# Editing a Minibinder Against a Cohaesibacter DUF1636 Protein

The target is a DUF1636 domain-containing protein from Cohaesibacter.

Target sequence: MAKKSGLMQVCVTCRRIDPTDTAADARPIEGQLLHDRLVEAVGKDDVLRDTLAVEPVQCMNSCQQACTVSLRSAGKYGYVIADLDKSDERVDDLLSFSRLYVASDTGAPVWRERPEHVRKNTLVRLHPSPEFPDMKD

Starting binder sequence: GAEEERLFREMMRLARLTEEAFAADDELRANFLQDKAAARVRYSPRLSDMAVRLLDRIHRRYEEEKARREAQ

All structures and binding effects here are computed estimates that only experiments could confirm.

## 1. Asp35 to Glu

Asp35, in the binder's second helix, hydrogen-bonds to target Trp111 and forms salt bridges with target Arg114 and Arg125. When it becomes Glu, binding should strengthen, and this variant becomes the baseline.

Glu keeps the salt bridges, hydrogen-bonds to target Tyr79 instead of Trp111, and packs against Tyr79, Trp111 and Arg114. Its extra methylene probably lets the same charge sit more snugly among these residues.

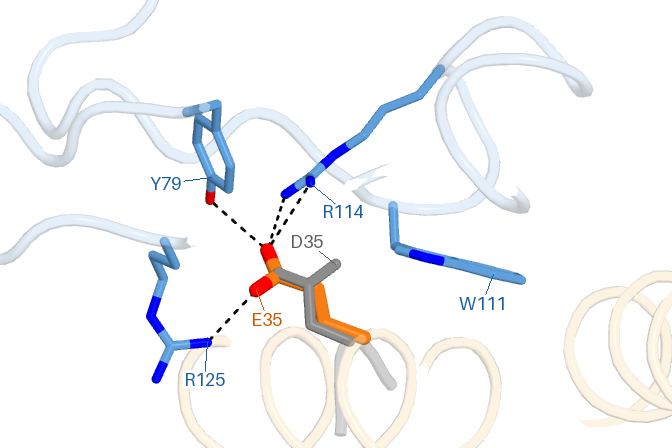
Asp35 to Glu beside target Tyr79, Trp111, Arg114 and Arg125, with the old side chain gray, the new one orange and target residues blue. In every panel, a dashed line is a polar contact in that particular model; only those that persist from model to model count as bonds in the text.

## 2. Arg42 to Tyr, Asp56 to Gln, Arg60 to Lys

Binder Arg42, in a loop, packs against target Lys120 and Leu123 and hydrogen-bonds to the backbone of Thr122. In the binder's third helix, Asp56 forms a salt bridge with target Arg112, while Arg60 sits near that same positive charge. Comparing the triple edit with the baseline, predicted binding favors the baseline by a wide margin.

The variant has no reliably modelled placement on the target. Losing Arg42's backbone bond or Asp56's charge could matter, but the edits cannot be judged separately.

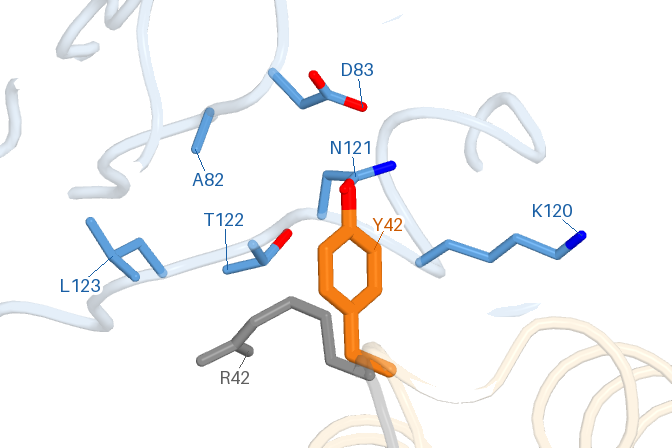
Arg42 to Tyr near target Lys120, Asn121, Thr122 and Leu123.

## 3. Asn31 to Leu

Asn31, in the binder's second helix, hydrogen-bonds to the target backbone at Ala108, Pro109 and Trp111, and packs against Val110 and Trp111. Our calculations indicate that Leu here strongly disfavors complex formation, so Asn stays.

No dependable bound arrangement emerges. Leu resembles Asn in size, but its side chain cannot form hydrogen bonds and apparently offers too little packing in exchange.

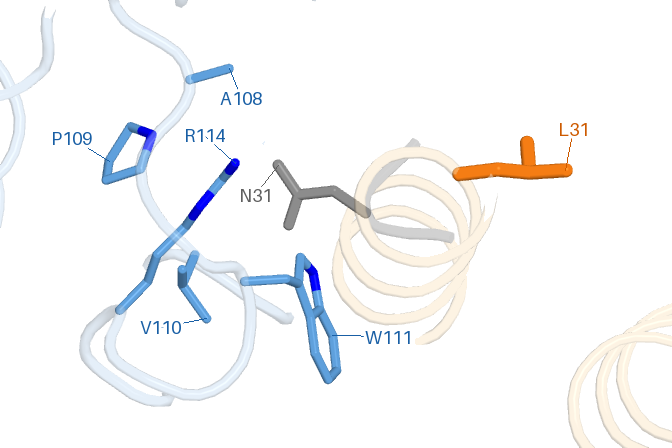
Asn31 to Leu beside the target stretch from Ala108 to Trp111.

## 4. Phe32 to Val

Binder Phe32, also in the second helix, rests against target Tyr77, Ala108 and Arg125. Swapping in Val is expected to leave a weaker binder, and the edit is dropped.

Val touches only Arg125. It is still hydrophobic, but probably too short to span the patch that the ring covers.

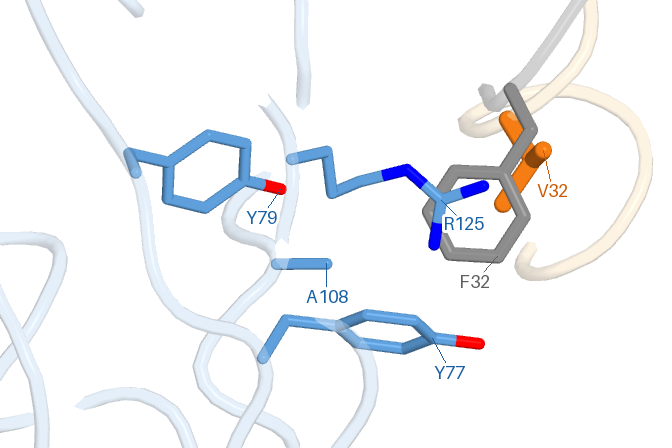
Phe32 to Val with target Tyr77, Tyr79, Ala108 and Arg125.

## 5. Asn31 to Tyr

Binder Asn31 still bonds to the backbone of the target's Ala108 to Trp111 stretch. Introducing Tyr greatly increases predicted affinity, and the baseline now carries Tyr31 and Glu35.

Tyr gives up those hydrogen bonds and packs against target Pro109, Val110 and Trp111. Binder His59 gains contact with Trp111 and a bond to the Arg112 backbone, while some packing by binder Phe32, Glu35 and Arg42 is lost. A broad ring seems to cover this nonpolar stretch well enough to repay the lost bonds, as the smaller Leu could not.

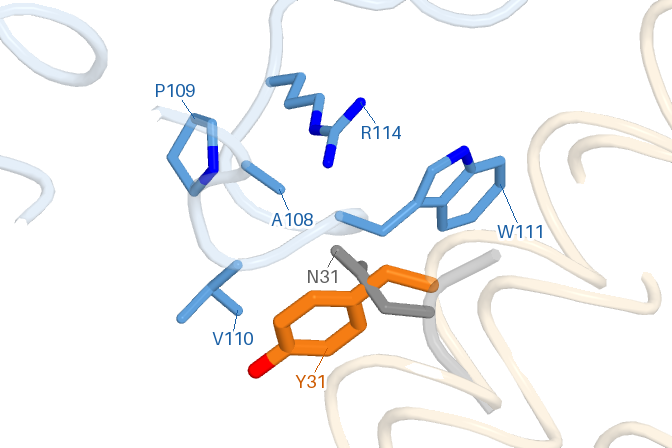
Asn31 to Tyr with target Pro109, Val110 and Trp111.

## 6. Gln34 to Ala

Gln34, in the binder's second helix, packs against target Trp111. When it is cut back to Ala, binding should weaken sharply, so the baseline stands.

The model cannot place this variant with confidence. Although Gln is polar, its methylenes and flat amide can lie against an aromatic ring, and Ala probably leaves a gap there.

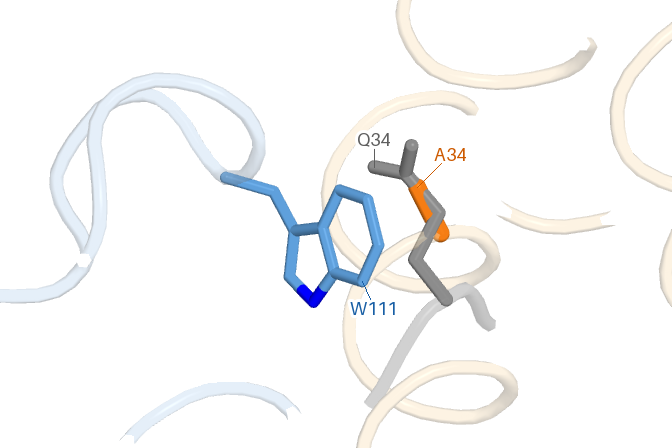
Gln34 to Ala next to target Trp111.

## 7. Asp56 to Glu

Asp56, in the binder's third helix, pairs with target Arg112 in a salt bridge. In predicted binding, Glu56 against the baseline gives the baseline a large advantage, and Asp is retained.

The complex becomes too uncertain to read contacts from. Since the charge is unchanged, length is the likely problem: the extension that suits position 35 may here push the carboxylate past its partner.

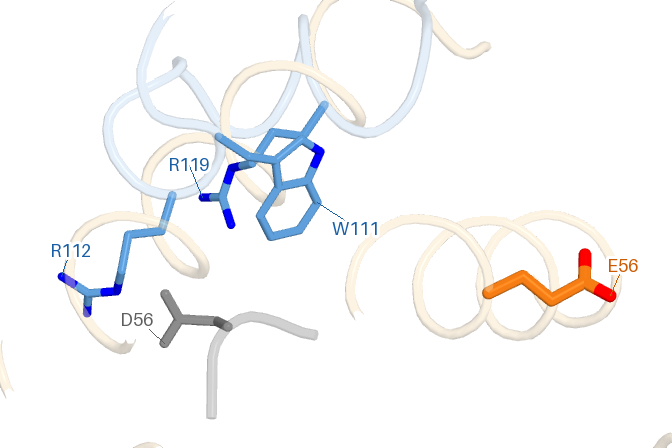
Asp56 to Glu near target Trp111, Arg112 and Arg119.

## 8. His59 to Asp

His59, in the binder's third helix, packs against target Val110, Trp111 and Arg112 and hydrogen-bonds to the Arg112 backbone. The calculations indicate that Asp works heavily against complex formation, and it is not kept.

No trustworthy binding mode is found. An acid might seem a natural partner for Arg112, but this site probably depends on the ring's packing against Val110 and Trp111, which a small, charged group replaces poorly.

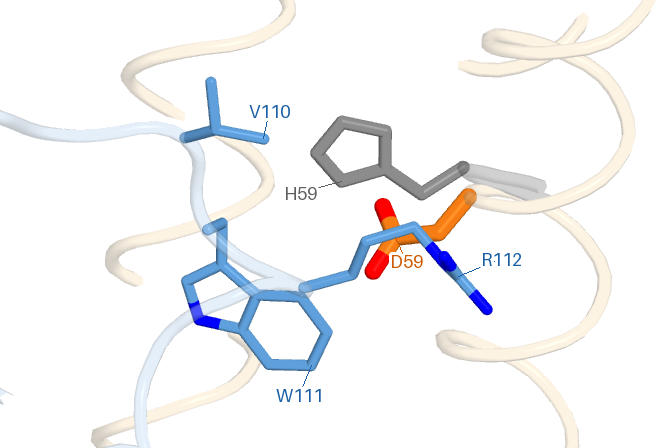
His59 to Asp beside target Val110, Trp111 and Arg112.

## 9. Tyr31 to Gln

Binder Tyr31 lies against target Pro109, Val110 and Trp111. Swapping in Gln is predicted to make a much weaker binder, so Tyr remains.

The variant finds no convincing position on the target. Gln lacks the ring, and its amide may extend too far to recover the backbone bonds that Asn made.

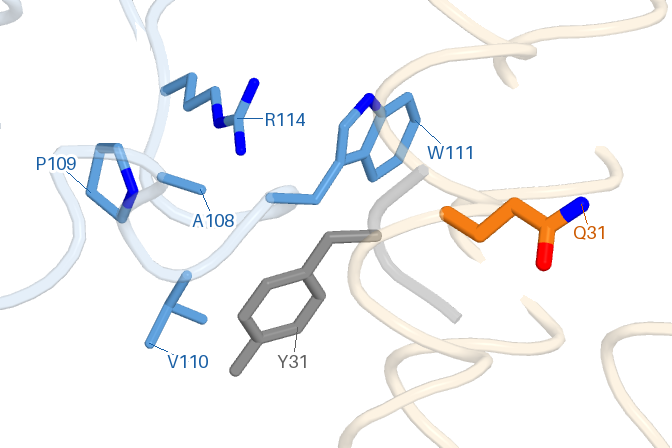
Tyr31 to Gln with the target stretch from Ala108 to Trp111.

## 10. Leu28 to Ile, Glu35 to Arg, Glu63 to Asp

Binder Leu28 grazes target Tyr77, Thr106 and Ala108. Binder Glu35 engages target Tyr79, Arg114 and Arg125, and Glu63, in the third helix, forms a salt bridge with target Arg112 while lying near the like-charged Glu113. Introducing these edits together greatly decreases predicted affinity, and none is carried forward.

The modelled docking is unreliable. Arg35 is the obvious suspect because it would bring positive charge up to the target's arginines, though this round does not isolate it.

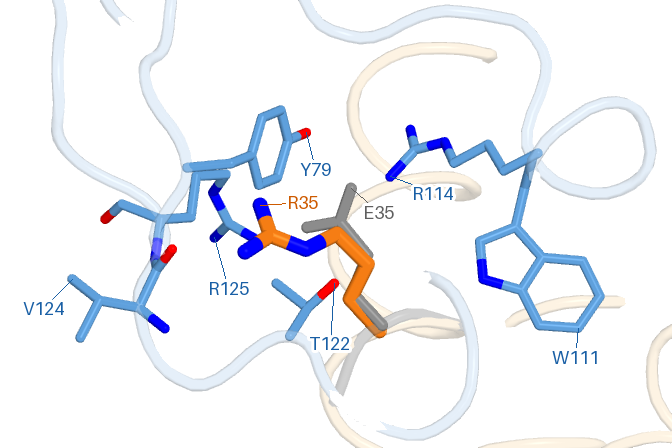
Glu35 to Arg among target Tyr79, Trp111, Arg114 and Arg125.

## 11. Lys36 to Gln, Tyr43 to Gln, Val52 to Met

Binder Lys36, in the second helix, has no persistent target contact. The binder's loop residue Tyr43 packs against and hydrogen-bonds to target Gln65, while Val52, in the third helix, touches target Glu116 and Lys120. With all three edits applied, binding should strengthen, and they join the baseline.

Neither new Gln holds a lasting contact. Met52 keeps Val's partners and also reaches target Trp111 and Arg119, and binder Arg42 gains a bond to the Lys120 backbone. Met's reach is a plausible explanation, but the credit belongs to the set.

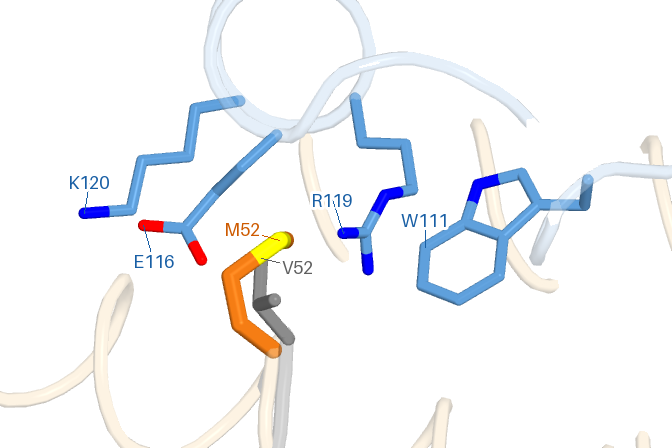
Val52 to Met with target Trp111, Glu116, Arg119 and Lys120.

## 12. Phe32 to Asn

Binder Phe32 now packs against target Tyr77 and Arg125. Between Asn32 and the baseline, the baseline has a large predicted advantage in binding, so Phe stays.

The bound structure is no longer well defined. Val lost reach, whereas Asn loses both reach and nonpolar character, which may explain its steeper cost.

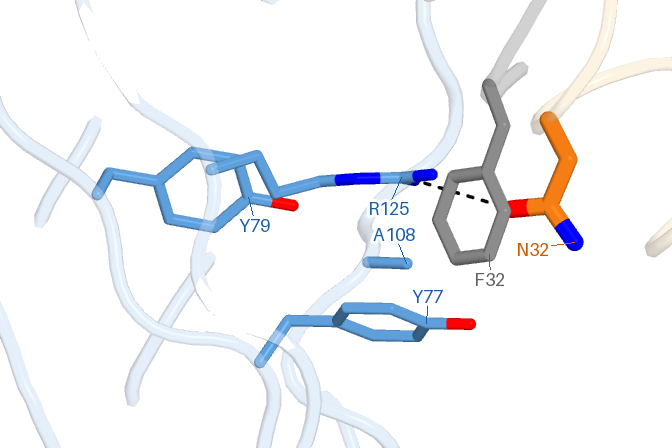
Phe32 to Asn near target Tyr77, Tyr79, Ala108 and Arg125.

## 13. Gln34 to Met, Glu35 to Asp, His59 to Gln

Binder Gln34 touches target Trp111, and binder Glu35 engages target Tyr79, Arg114 and Arg125. Binder His59 lies along target Val110, Trp111 and Arg112. Our calculations indicate that the combination strongly disfavors complex formation, and the baseline is unchanged.

Met34 still touches Trp111. Asp35 keeps the salt bridges but trades Tyr79 for a bond to Trp111, undoing round 1. Gln59 holds on to Arg112 but loses Val110 and Trp111, and binder Tyr31 slips off target Pro109. Thinner packing probably contributes, although each edit's share is unknown.

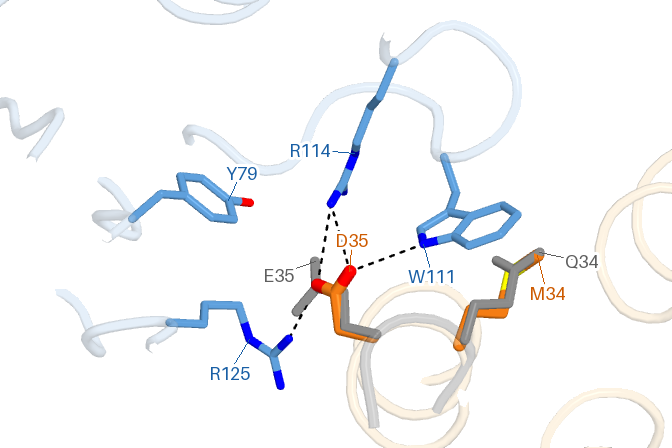
Glu35 to Asp and Gln34 to Met with target Tyr79, Trp111, Arg114 and Arg125.

## 14. Ala39 to Leu

Ala39, in the binder's second helix, only brushes target Thr122. Swapping in Leu is expected to leave about as good a binder, and the baseline keeps Ala.

Leu packs against target Leu123, but binder Arg42 loses its bond to the Lys120 backbone. The gain and the loss may roughly cancel.

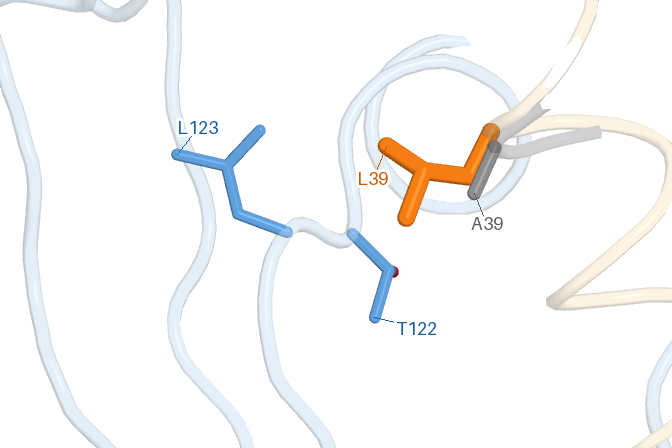
Ala39 to Leu beside target Thr122 and Leu123.

## 15. Arg60 to Gln

Arg60, in the binder's third helix, packs against target Arg112 despite their shared charge. Introducing Gln sharply lowers predicted affinity, so Arg is kept.

Gln hardly reaches Arg112. Binder Asp56 also stops packing against that residue, and binder His59 loses target Val110 and Trp111. Arginines can stack, especially with acids nearby to offset their charge, so Arg60 may brace this cluster at little electrostatic cost.

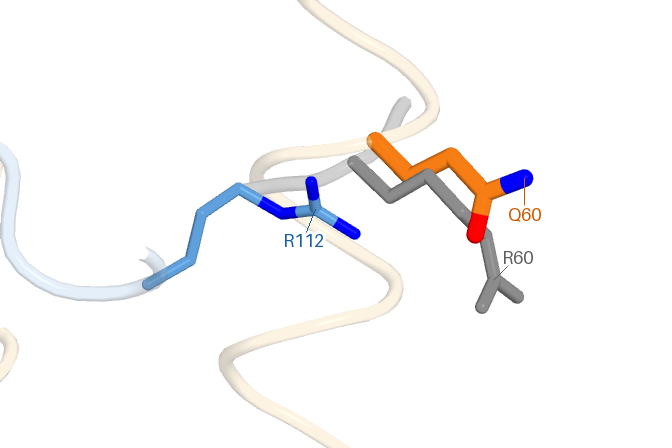
Arg60 to Gln next to target Arg112.

## 16. Met52 to Leu

Binder Met52 packs against target Trp111, Glu116, Arg119 and Lys120. When Leu takes its place, binding should weaken greatly, and Met stays in the baseline.

Leu touches the same residues, so the contacts do not explain the result. Its branched shape may fit less comfortably than Met's flexible chain.

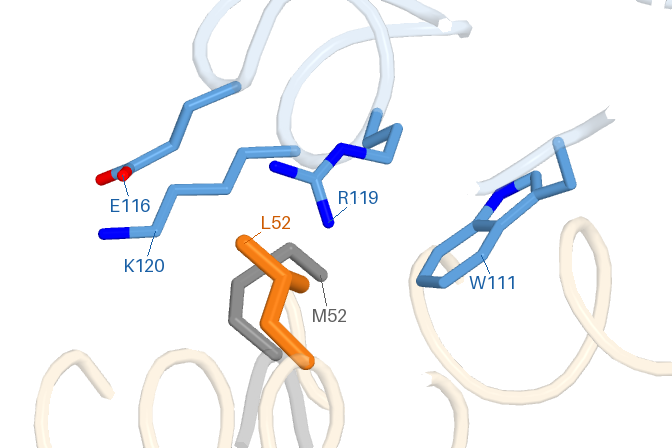
Met52 to Leu with target Trp111, Glu116, Arg119 and Lys120.

## 17. Leu28 to Val

Leu28, in the binder's second helix, lightly touches target Tyr77, Thr106 and Ala108. With Val28 set against the baseline, predicted binding favors the baseline, and Leu remains.

Val makes no sustained contact with the target. Even light coverage at the interface's edge may help, and Val's beta-branching is also less suited to a helix.

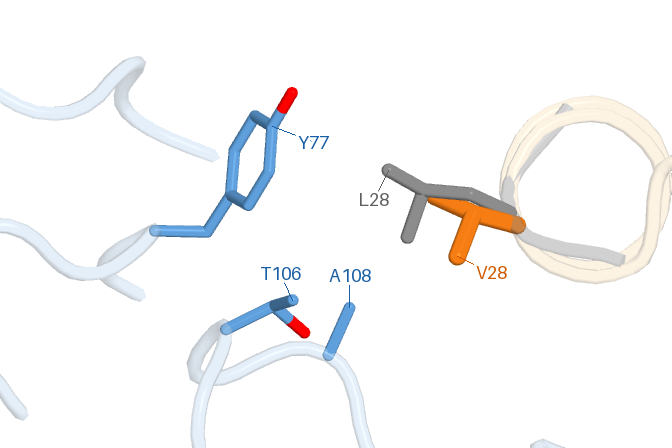
Leu28 to Val near target Tyr77, Thr106 and Ala108.

## 18. Glu35 to Leu

Binder Glu35 packs against and hydrogen-bonds to target Tyr79, with salt bridges to target Arg114 and Arg125. The calculations indicate that Leu strongly disfavors complex formation, so Glu is retained.

No credible complex is modelled. Leu supplies bulk but no charge, presumably leaving the arginines without a partner.

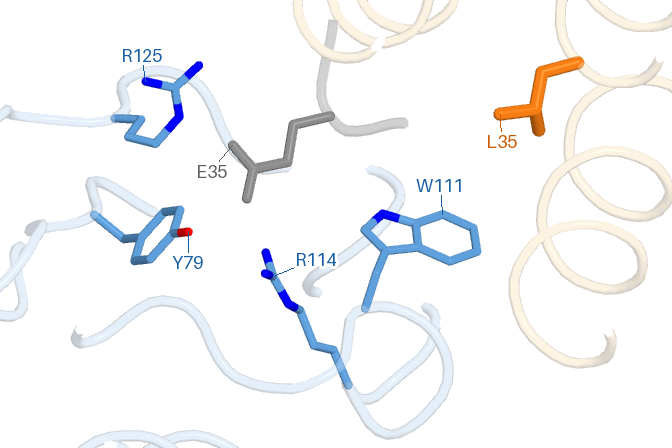
Glu35 to Leu among target Tyr79, Trp111, Arg114 and Arg125.

## The best design

The best design is the baseline from round 11, carrying Asn31 to Tyr, Asp35 to Glu, Lys36 to Gln, Tyr43 to Gln and Val52 to Met. It is predicted to bind far better than the starting design, with a confidently modelled interface.

Final binder sequence: GAEEERLFREMMRLARLTEEAFAADDELRAYFLQEQAAARVRQSPRLSDMAMRLLDRIHRRYEEEKARREAQ

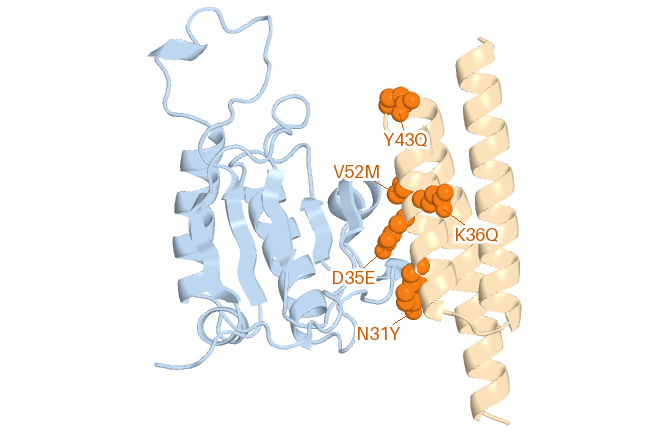
The whole final complex, with the target pale blue, the binder pale orange and side chains that differ from the start as orange spheres.

## What this target wants from a binder

The predictions favor close packing around target Trp111 and its neighbors, supplied by binder Tyr31, Gln34, Met52, Leu55 and His59. They favor rings at binder positions 31 and 59, a side chain longer than Ala at 34, and Met over Leu at 52. Nearby, binder Phe32 covers target Tyr77 and Arg125 better than smaller residues do, and Leu is preferred to Val at 28.

They also favor acids of the right length opposite the target's arginines: binder Glu35 for target Arg114 and Arg125, with its bond to Tyr79, and binder Asp56 for target Arg112, flanked by binder Arg60 and Glu63. Binder Arg42 and Asp49 hold the region around target Lys120, although neither is tested alone.

The computed results argue against shrinking the packing residues, removing the acid at 35, lengthening the acid at 56, or replacing Arg60 merely because it faces a like charge.